Interviewer: A methionine sits beside an isoleucine near the start of a helix in our target, the phosphocarrier protein HPr from Turicimonas muris. The binder is a 71-residue minibinder.

Target: MKTIKVTVLNKLGLHARPATKLTQKANEFLSSLKITNGRREVNGKSIMGVMLMAASRGTELTLIGDGTDEDEMLSELKQMFEDKFGEAQ

Starting binder: SEEERRILRALRELMDAYSEYSARVQKELKRRLSKIMSEEEAERILRAVRKVFAAVRRVLADIYLKVEDAD

Here is the predicted structure of the unmutated complex.
Amino acid sequence: MKTIKVTVLNKLGLHARPATKLTQKANEFLSSLKITNGRREVNGKSIMGVMLMAASRGTELTLIGDGTDEDEMLSELKQMFEDKFGEAQ
Amino acid sequence: SEEERRILRALRELMDAYSEYSARVQKELKRRLSKIMSEEEAERILRAVRKVFAAVRRVLADIYLKVEDAD
């Protein structure tokens, strides 16, 4: 099990488009993924779960990965947050 | 449009249902393979199976984003 912290950097936050990209990437890995903002914990492979968090720009999230490929999964997800999910802002 | 919102909702439900199904199948397959082969061999097969499941989910995700962009 591994835990990392990320920050939502894109202006619109975790709306439909980043939520789709995040869950698609997570679903490419065998490891389980949980995402929490400290109040709510959701399945990071569920698009409905991720959108329910409605995380805005500036929100710090904790990603909890557990499985044989957890390091690779979390590394790629961290990069997606840092790249603002490909959004210019 | 209301039709686009209904399609988006259905696709989200489908993507989550698919992800839950694929996770159950992969967990069961891992359990069974571990009984008859090494962890290295089982992991190789599971990586291949994961790629197939991920490719199907990607089709759903691509359709979803295309409908989203049309809205």

How does the binder meet that spot?

Designer: Its first helix lies against that pair, target I47 and M48, while its second runs along target residues from A16 to L30. Every structure and binding verdict here comes from computation, not experiment. Each round makes substitutions in the reference, the best binder so far.

Interviewer: What comes of D to Y at position 16, L to N at 46 and R to I at 57?

Designer: It scores far below the reference, and no reliable pose emerges. Binder D16 originally hydrogen-bonds to target S46 and the backbone of I47 and M48, and R57 to target T23 and Q24. Losing these bonds may be responsible, since L46 has no steady contact.

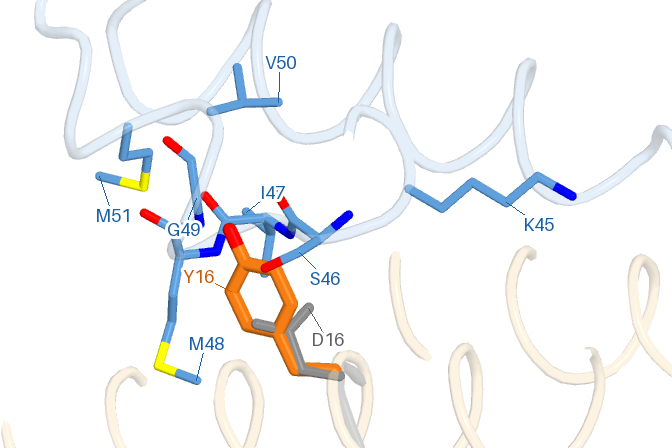
D to Y at 16, overlaid on the earlier pose near target S46, I47 and M48, with the old side chain gray, the new orange and the target blue. Throughout, dashed lines are the polar contacts of just the one model drawn; only those that persist from model to model count as bonds in the text.

Interviewer: And R to I at position 12, R to K at 57 and L to M at 65?

Designer: Predicted affinity is much lower. I12 and M65 keep and extend the old packing, but the shorter K57 only grazes target T23, Q24 and N27. Giving up arginine's bonds and packing there is a plausible cost.

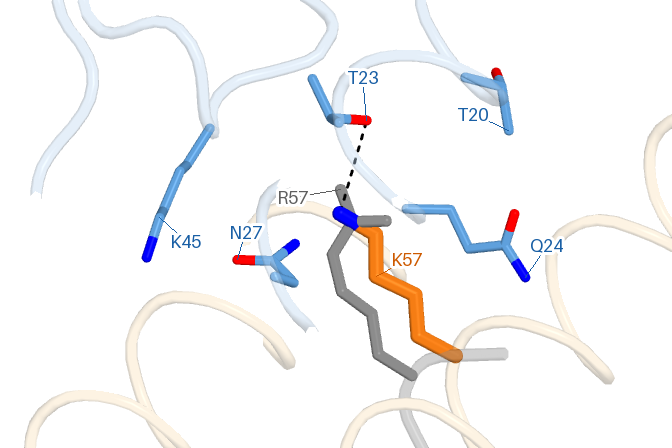
R to K at 57, near target T23, Q24 and N27.

Interviewer: Next, Q to K at position 26 and R to Y at 57?

Designer: This scores above the reference and replaces it. Y57 packs against target T23, Q24 and N27 and keeps the bond to T23, so a broad ring with a polar tip seems to suit this surface. K26 touches target L30 as glutamine does, though its share is not isolated.

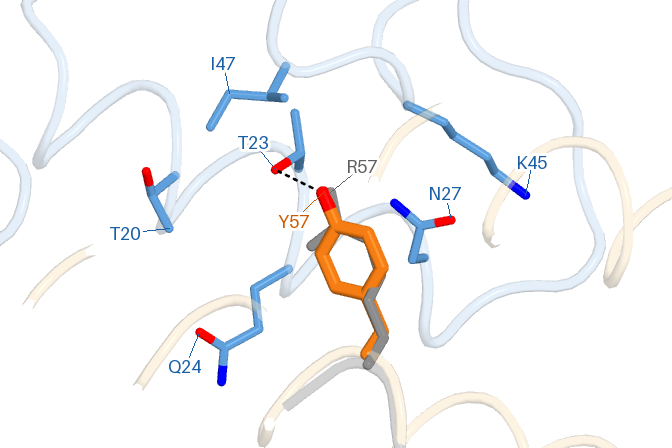
R to Y at 57, near target T23, Q24 and N27.

Interviewer: What about E to I at position 13 and D to I at 16?

Designer: It falls far below the reference. The pose shifts, and position 13 loses target M48. I16 still touches M48, but its hydrocarbon side chain cannot make aspartate's hydrogen bonds.

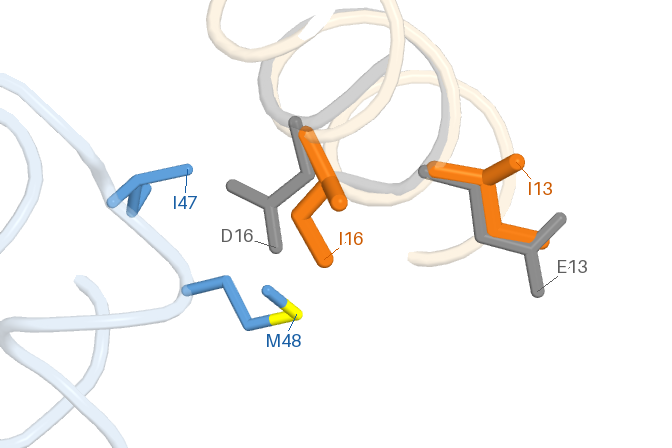
D to I at 16 and E to I at 13, near target I47 and M48, with the old binder overlaid on the new pose.

Interviewer: Suppose E to M at position 13, D to E at 16 and R to M at 50?

Designer: Predicted affinity is about unchanged, so the reference stays. E16 retains the bonds to target S46 and the I47 backbone, suggesting that a longer acid can serve. M13 only brushes target M48, and M50 rests on target L30 as arginine does.

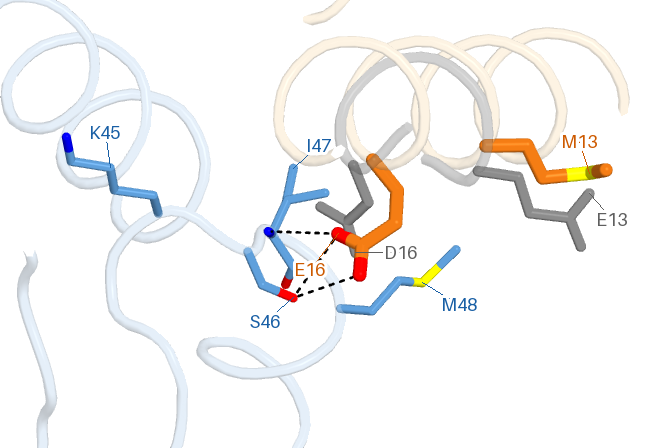
D to E at 16 and E to M at 13, near target S46, I47 and M48.

Interviewer: How about E to R at position 13, S to V at 19 and R to K at 47?

Designer: It scores level with the reference, which stands. V19 gives up serine's bond to target N27, R13 loosens from target M48, and K47 just reaches target L30. Neither weakened contact appears essential.

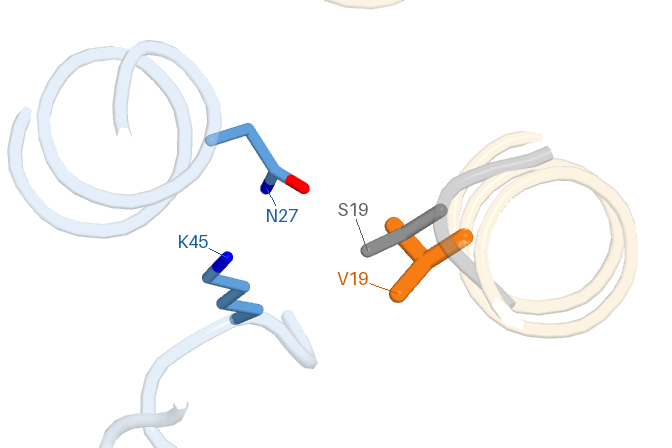
S to V at 19, near target N27 and K45.

Interviewer: Then E to D at position 13, D to E at 16 and Y to A at 64?

Designer: Predicted affinity is lower. E16 bonds as in the earlier tie, and D13 skims target M48. Suspicion falls on A64, too small to replace tyrosine's packing against target I47.

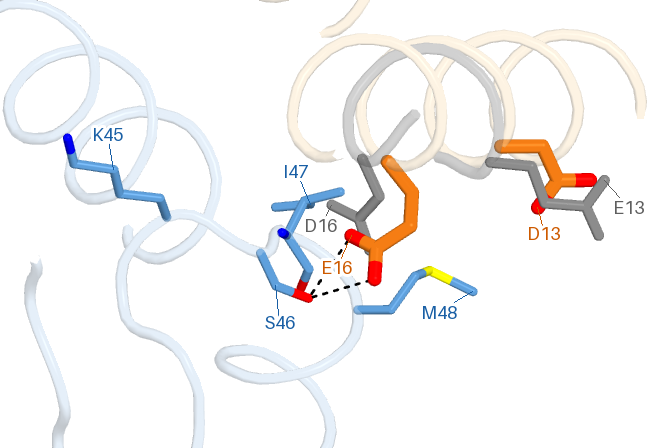
D to E at 16 and E to D at 13, near target S46, I47 and M48.

Interviewer: And Y to W at position 64 with D to S at 69?

Designer: The pair scores below the reference. W64 touches target A16 as well as I47, but S69 loses the salt bridge to target R17. That charge pair may matter more than the added packing.

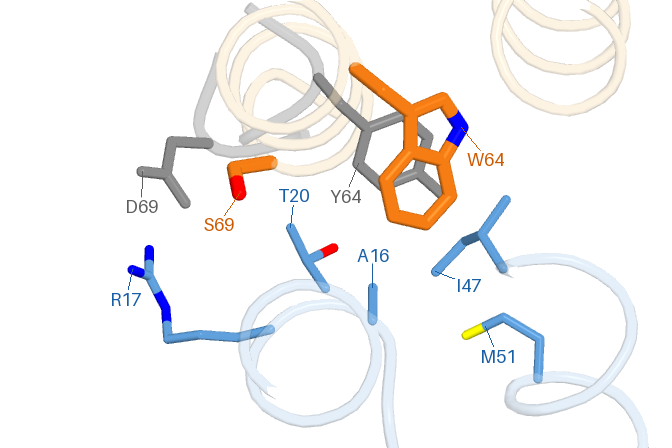
Y to W at 64 and D to S at 69, near target A16, R17 and I47.

Interviewer: What follows from R to M at position 12, R to Q at 50 and R to K at 58?

Designer: Predicted affinity is higher, and all three carry forward. Where R50 rests on target L30, Q50 also packs against E28 and F29 and bonds to the N27 backbone. M12 keeps target I47 and M48, a natural match for its nonpolar chain, and K58 keeps target Q24. Binder E43 and L46 gain contacts too, so the credit cannot be divided.

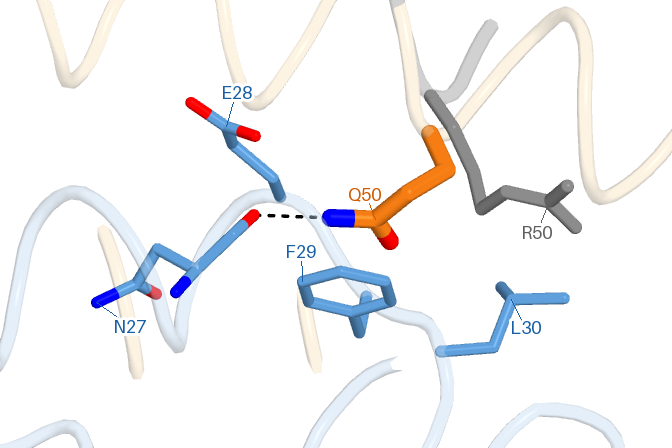
R to Q at 50, near target N27, E28, F29 and L30.

Interviewer: Now D to N at position 16 and Q to M at 50?

Designer: That scores below the new reference. N16, despite aspartate's shape, loses the bonds around target S46, hinting that charge matters. M50 also loses the target N27 backbone bond, so either could be responsible.

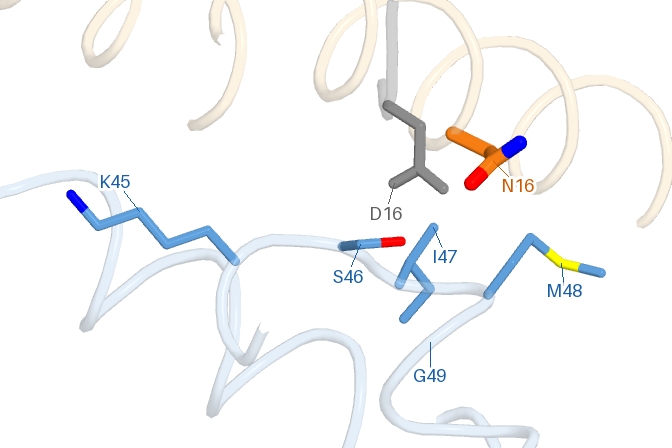
D to N at 16, near target S46, I47 and M48.

Interviewer: What of R to E at position 9, L to W at 46 and Q to M at 50?

Designer: Predicted affinity is far lower. E9 loses a faint touch on target M48, and M50 keeps only target F29. W46 still meets target L30, but binder E43 loses target T68, perhaps because the larger ring crowds this loop.

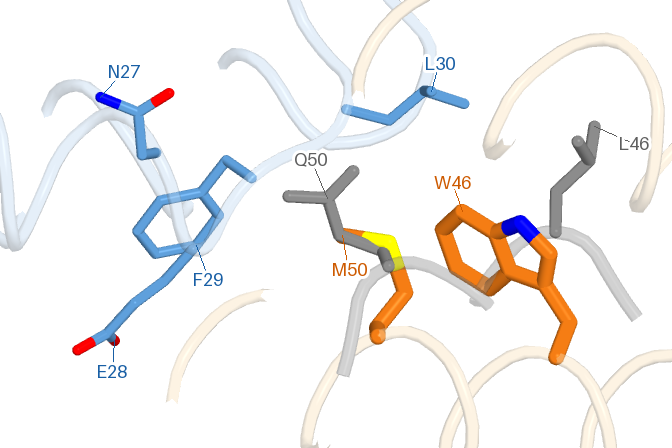
Q to M at 50 and L to W at 46, near target N27, F29 and L30.

Interviewer: And M to Y at position 12 with K to Y at 26?

Designer: It lands far below the reference. Y12 keeps target I47 and M48, while Y26 trades a like-charge approach to target K45 for packing on L30. Binder E13, L46 and Q50 each lose a contact, but that hardly explains so large a drop.

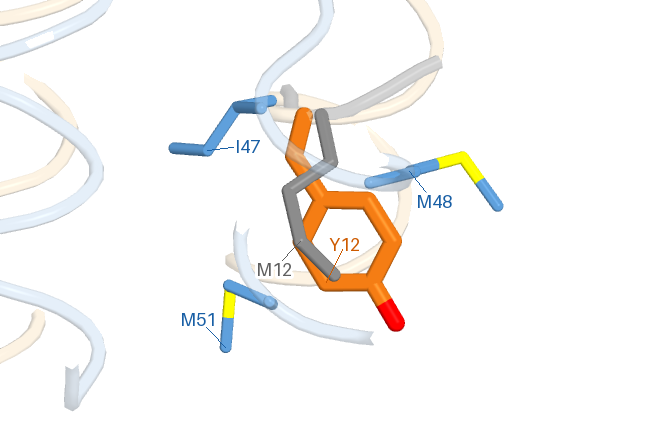
M to Y at 12, near target I47, M48 and M51.

Interviewer: How do E to Y at position 43, Q to R at 50 and E to R at 68 fare?

Designer: Predicted affinity is lower. Y43 abandons the bond to target T68 for packing on L30. R50 gains a salt bridge to target D69 but leaves N27 and F29. R68 still touches target A16, though its positive charge may sit poorly near target R17.

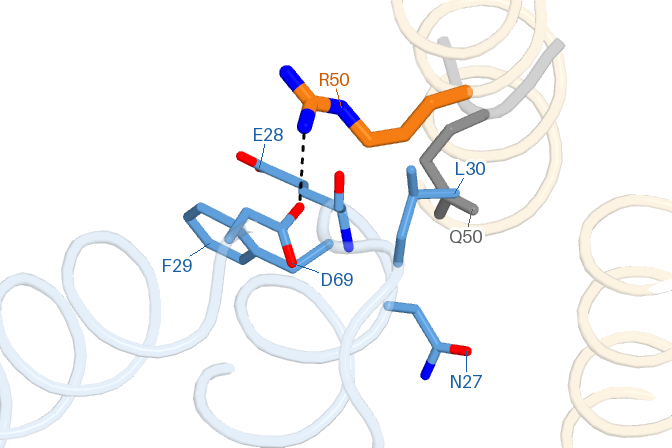
Q to R at 50, near target N27, F29, L30 and D69.

Interviewer: Next, D to H at position 16, A to S at 54 and L to T at 65?

Designer: This scores far below the reference. H16 bonds to target S46 but loses the backbone bonds, and the smaller T65 gives up most of leucine's packing on target R17 and T20. S54 exchanges contact with target E28 for an N27 backbone bond, apparently without compensating.

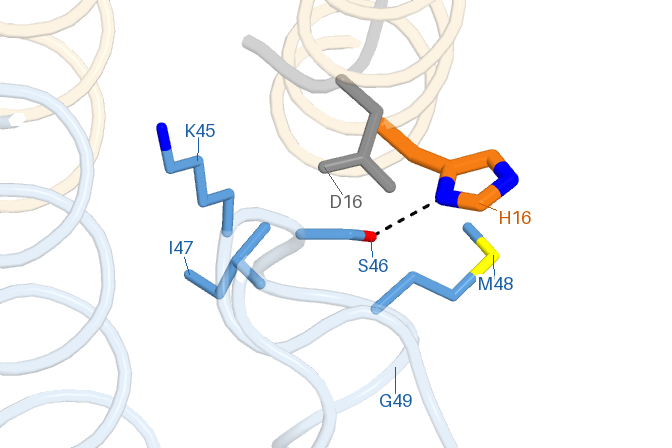
D to H at 16, near target S46, I47 and M48.

Interviewer: What about S to E at position 19, L to W at 46 and Q to N at 50?

Designer: Predicted affinity comes out lower. E19 bonds to target N43 instead of N27 and the K45 backbone, and W46 stays on target L30. The shorter N50 bonds to the target E28 backbone instead of N27 and loses F29, suggesting that glutamine's reach helps.

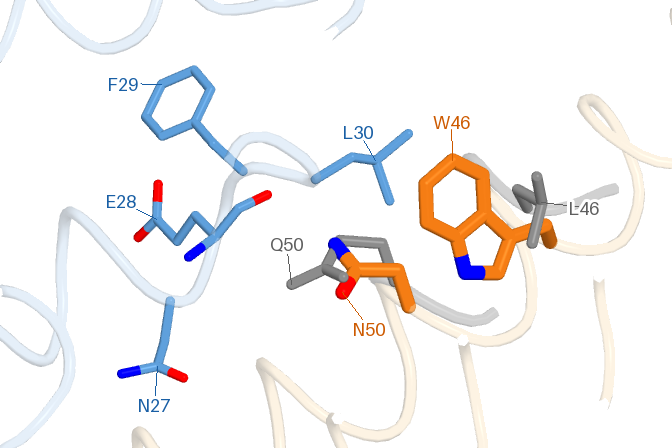
Q to N at 50 and L to W at 46, near target N27, E28, F29 and L30.

Interviewer: And S to V at position 19, E to D at 43 and A to S at 61?

Designer: It scores above the reference and takes its place. D43 keeps the bond to target T68, and binder R47 now bonds to that residue's backbone. S61 adds a bond to target Q24 where alanine only packs, and binder D62 joins it. These gains may outweigh the bonds V19 gives up, though no substitution is isolated.

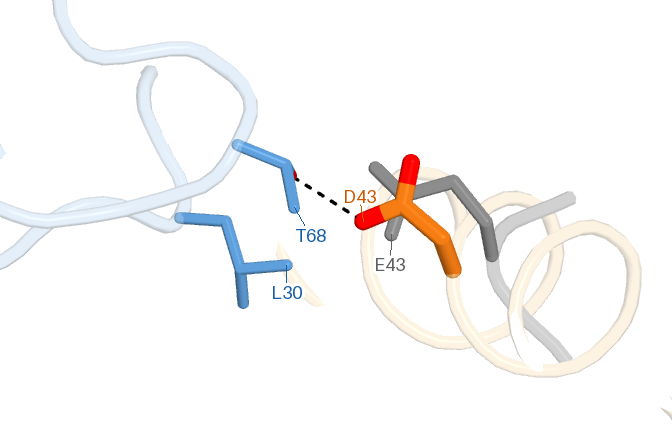
E to D at 43, near target L30 and T68.

Interviewer: Which design is best overall?

Designer: That one, with a confidently modelled interface and predicted affinity far higher than at the start.

Final binder: SEEERRILRALMELMDAYVEYSARVKKELKRRLSKIMSEEEADRILRAVQKVFAAVYKVLSDIYLKVEDAD

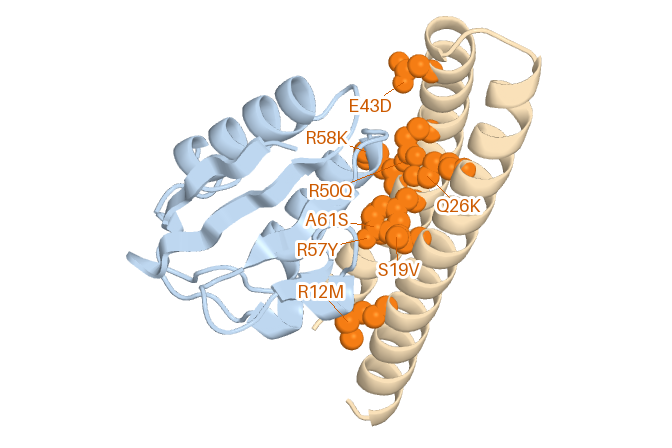
The final complex, with the target pale blue, the binder pale orange and side chains that differ from the start as orange spheres.

Interviewer: So what does this target want?

Designer: The predictions favor an acid at binder position 16, probably because it caps the exposed backbone NH groups at target I47 and M48, with methionines at 12 and 15 packing alongside. Against target T23, Q24 and N27 they favor tyrosine at 57, with serine at 61 bonding to Q24. The target's loops suit leucine at 46, glutamine at 50 and an acid at 43. Near target A16, R17 and T20, the best designs keep Y64, L65 and the acids at 68 and 69.

Positions 13 and 19 look more tolerant. The predictions disfavor removing the charge at 16 or 69, shrinking 64 or 65, lysine or isoleucine at 57, and large rings at 12 or 46, though each warning comes from substitutions made in combination.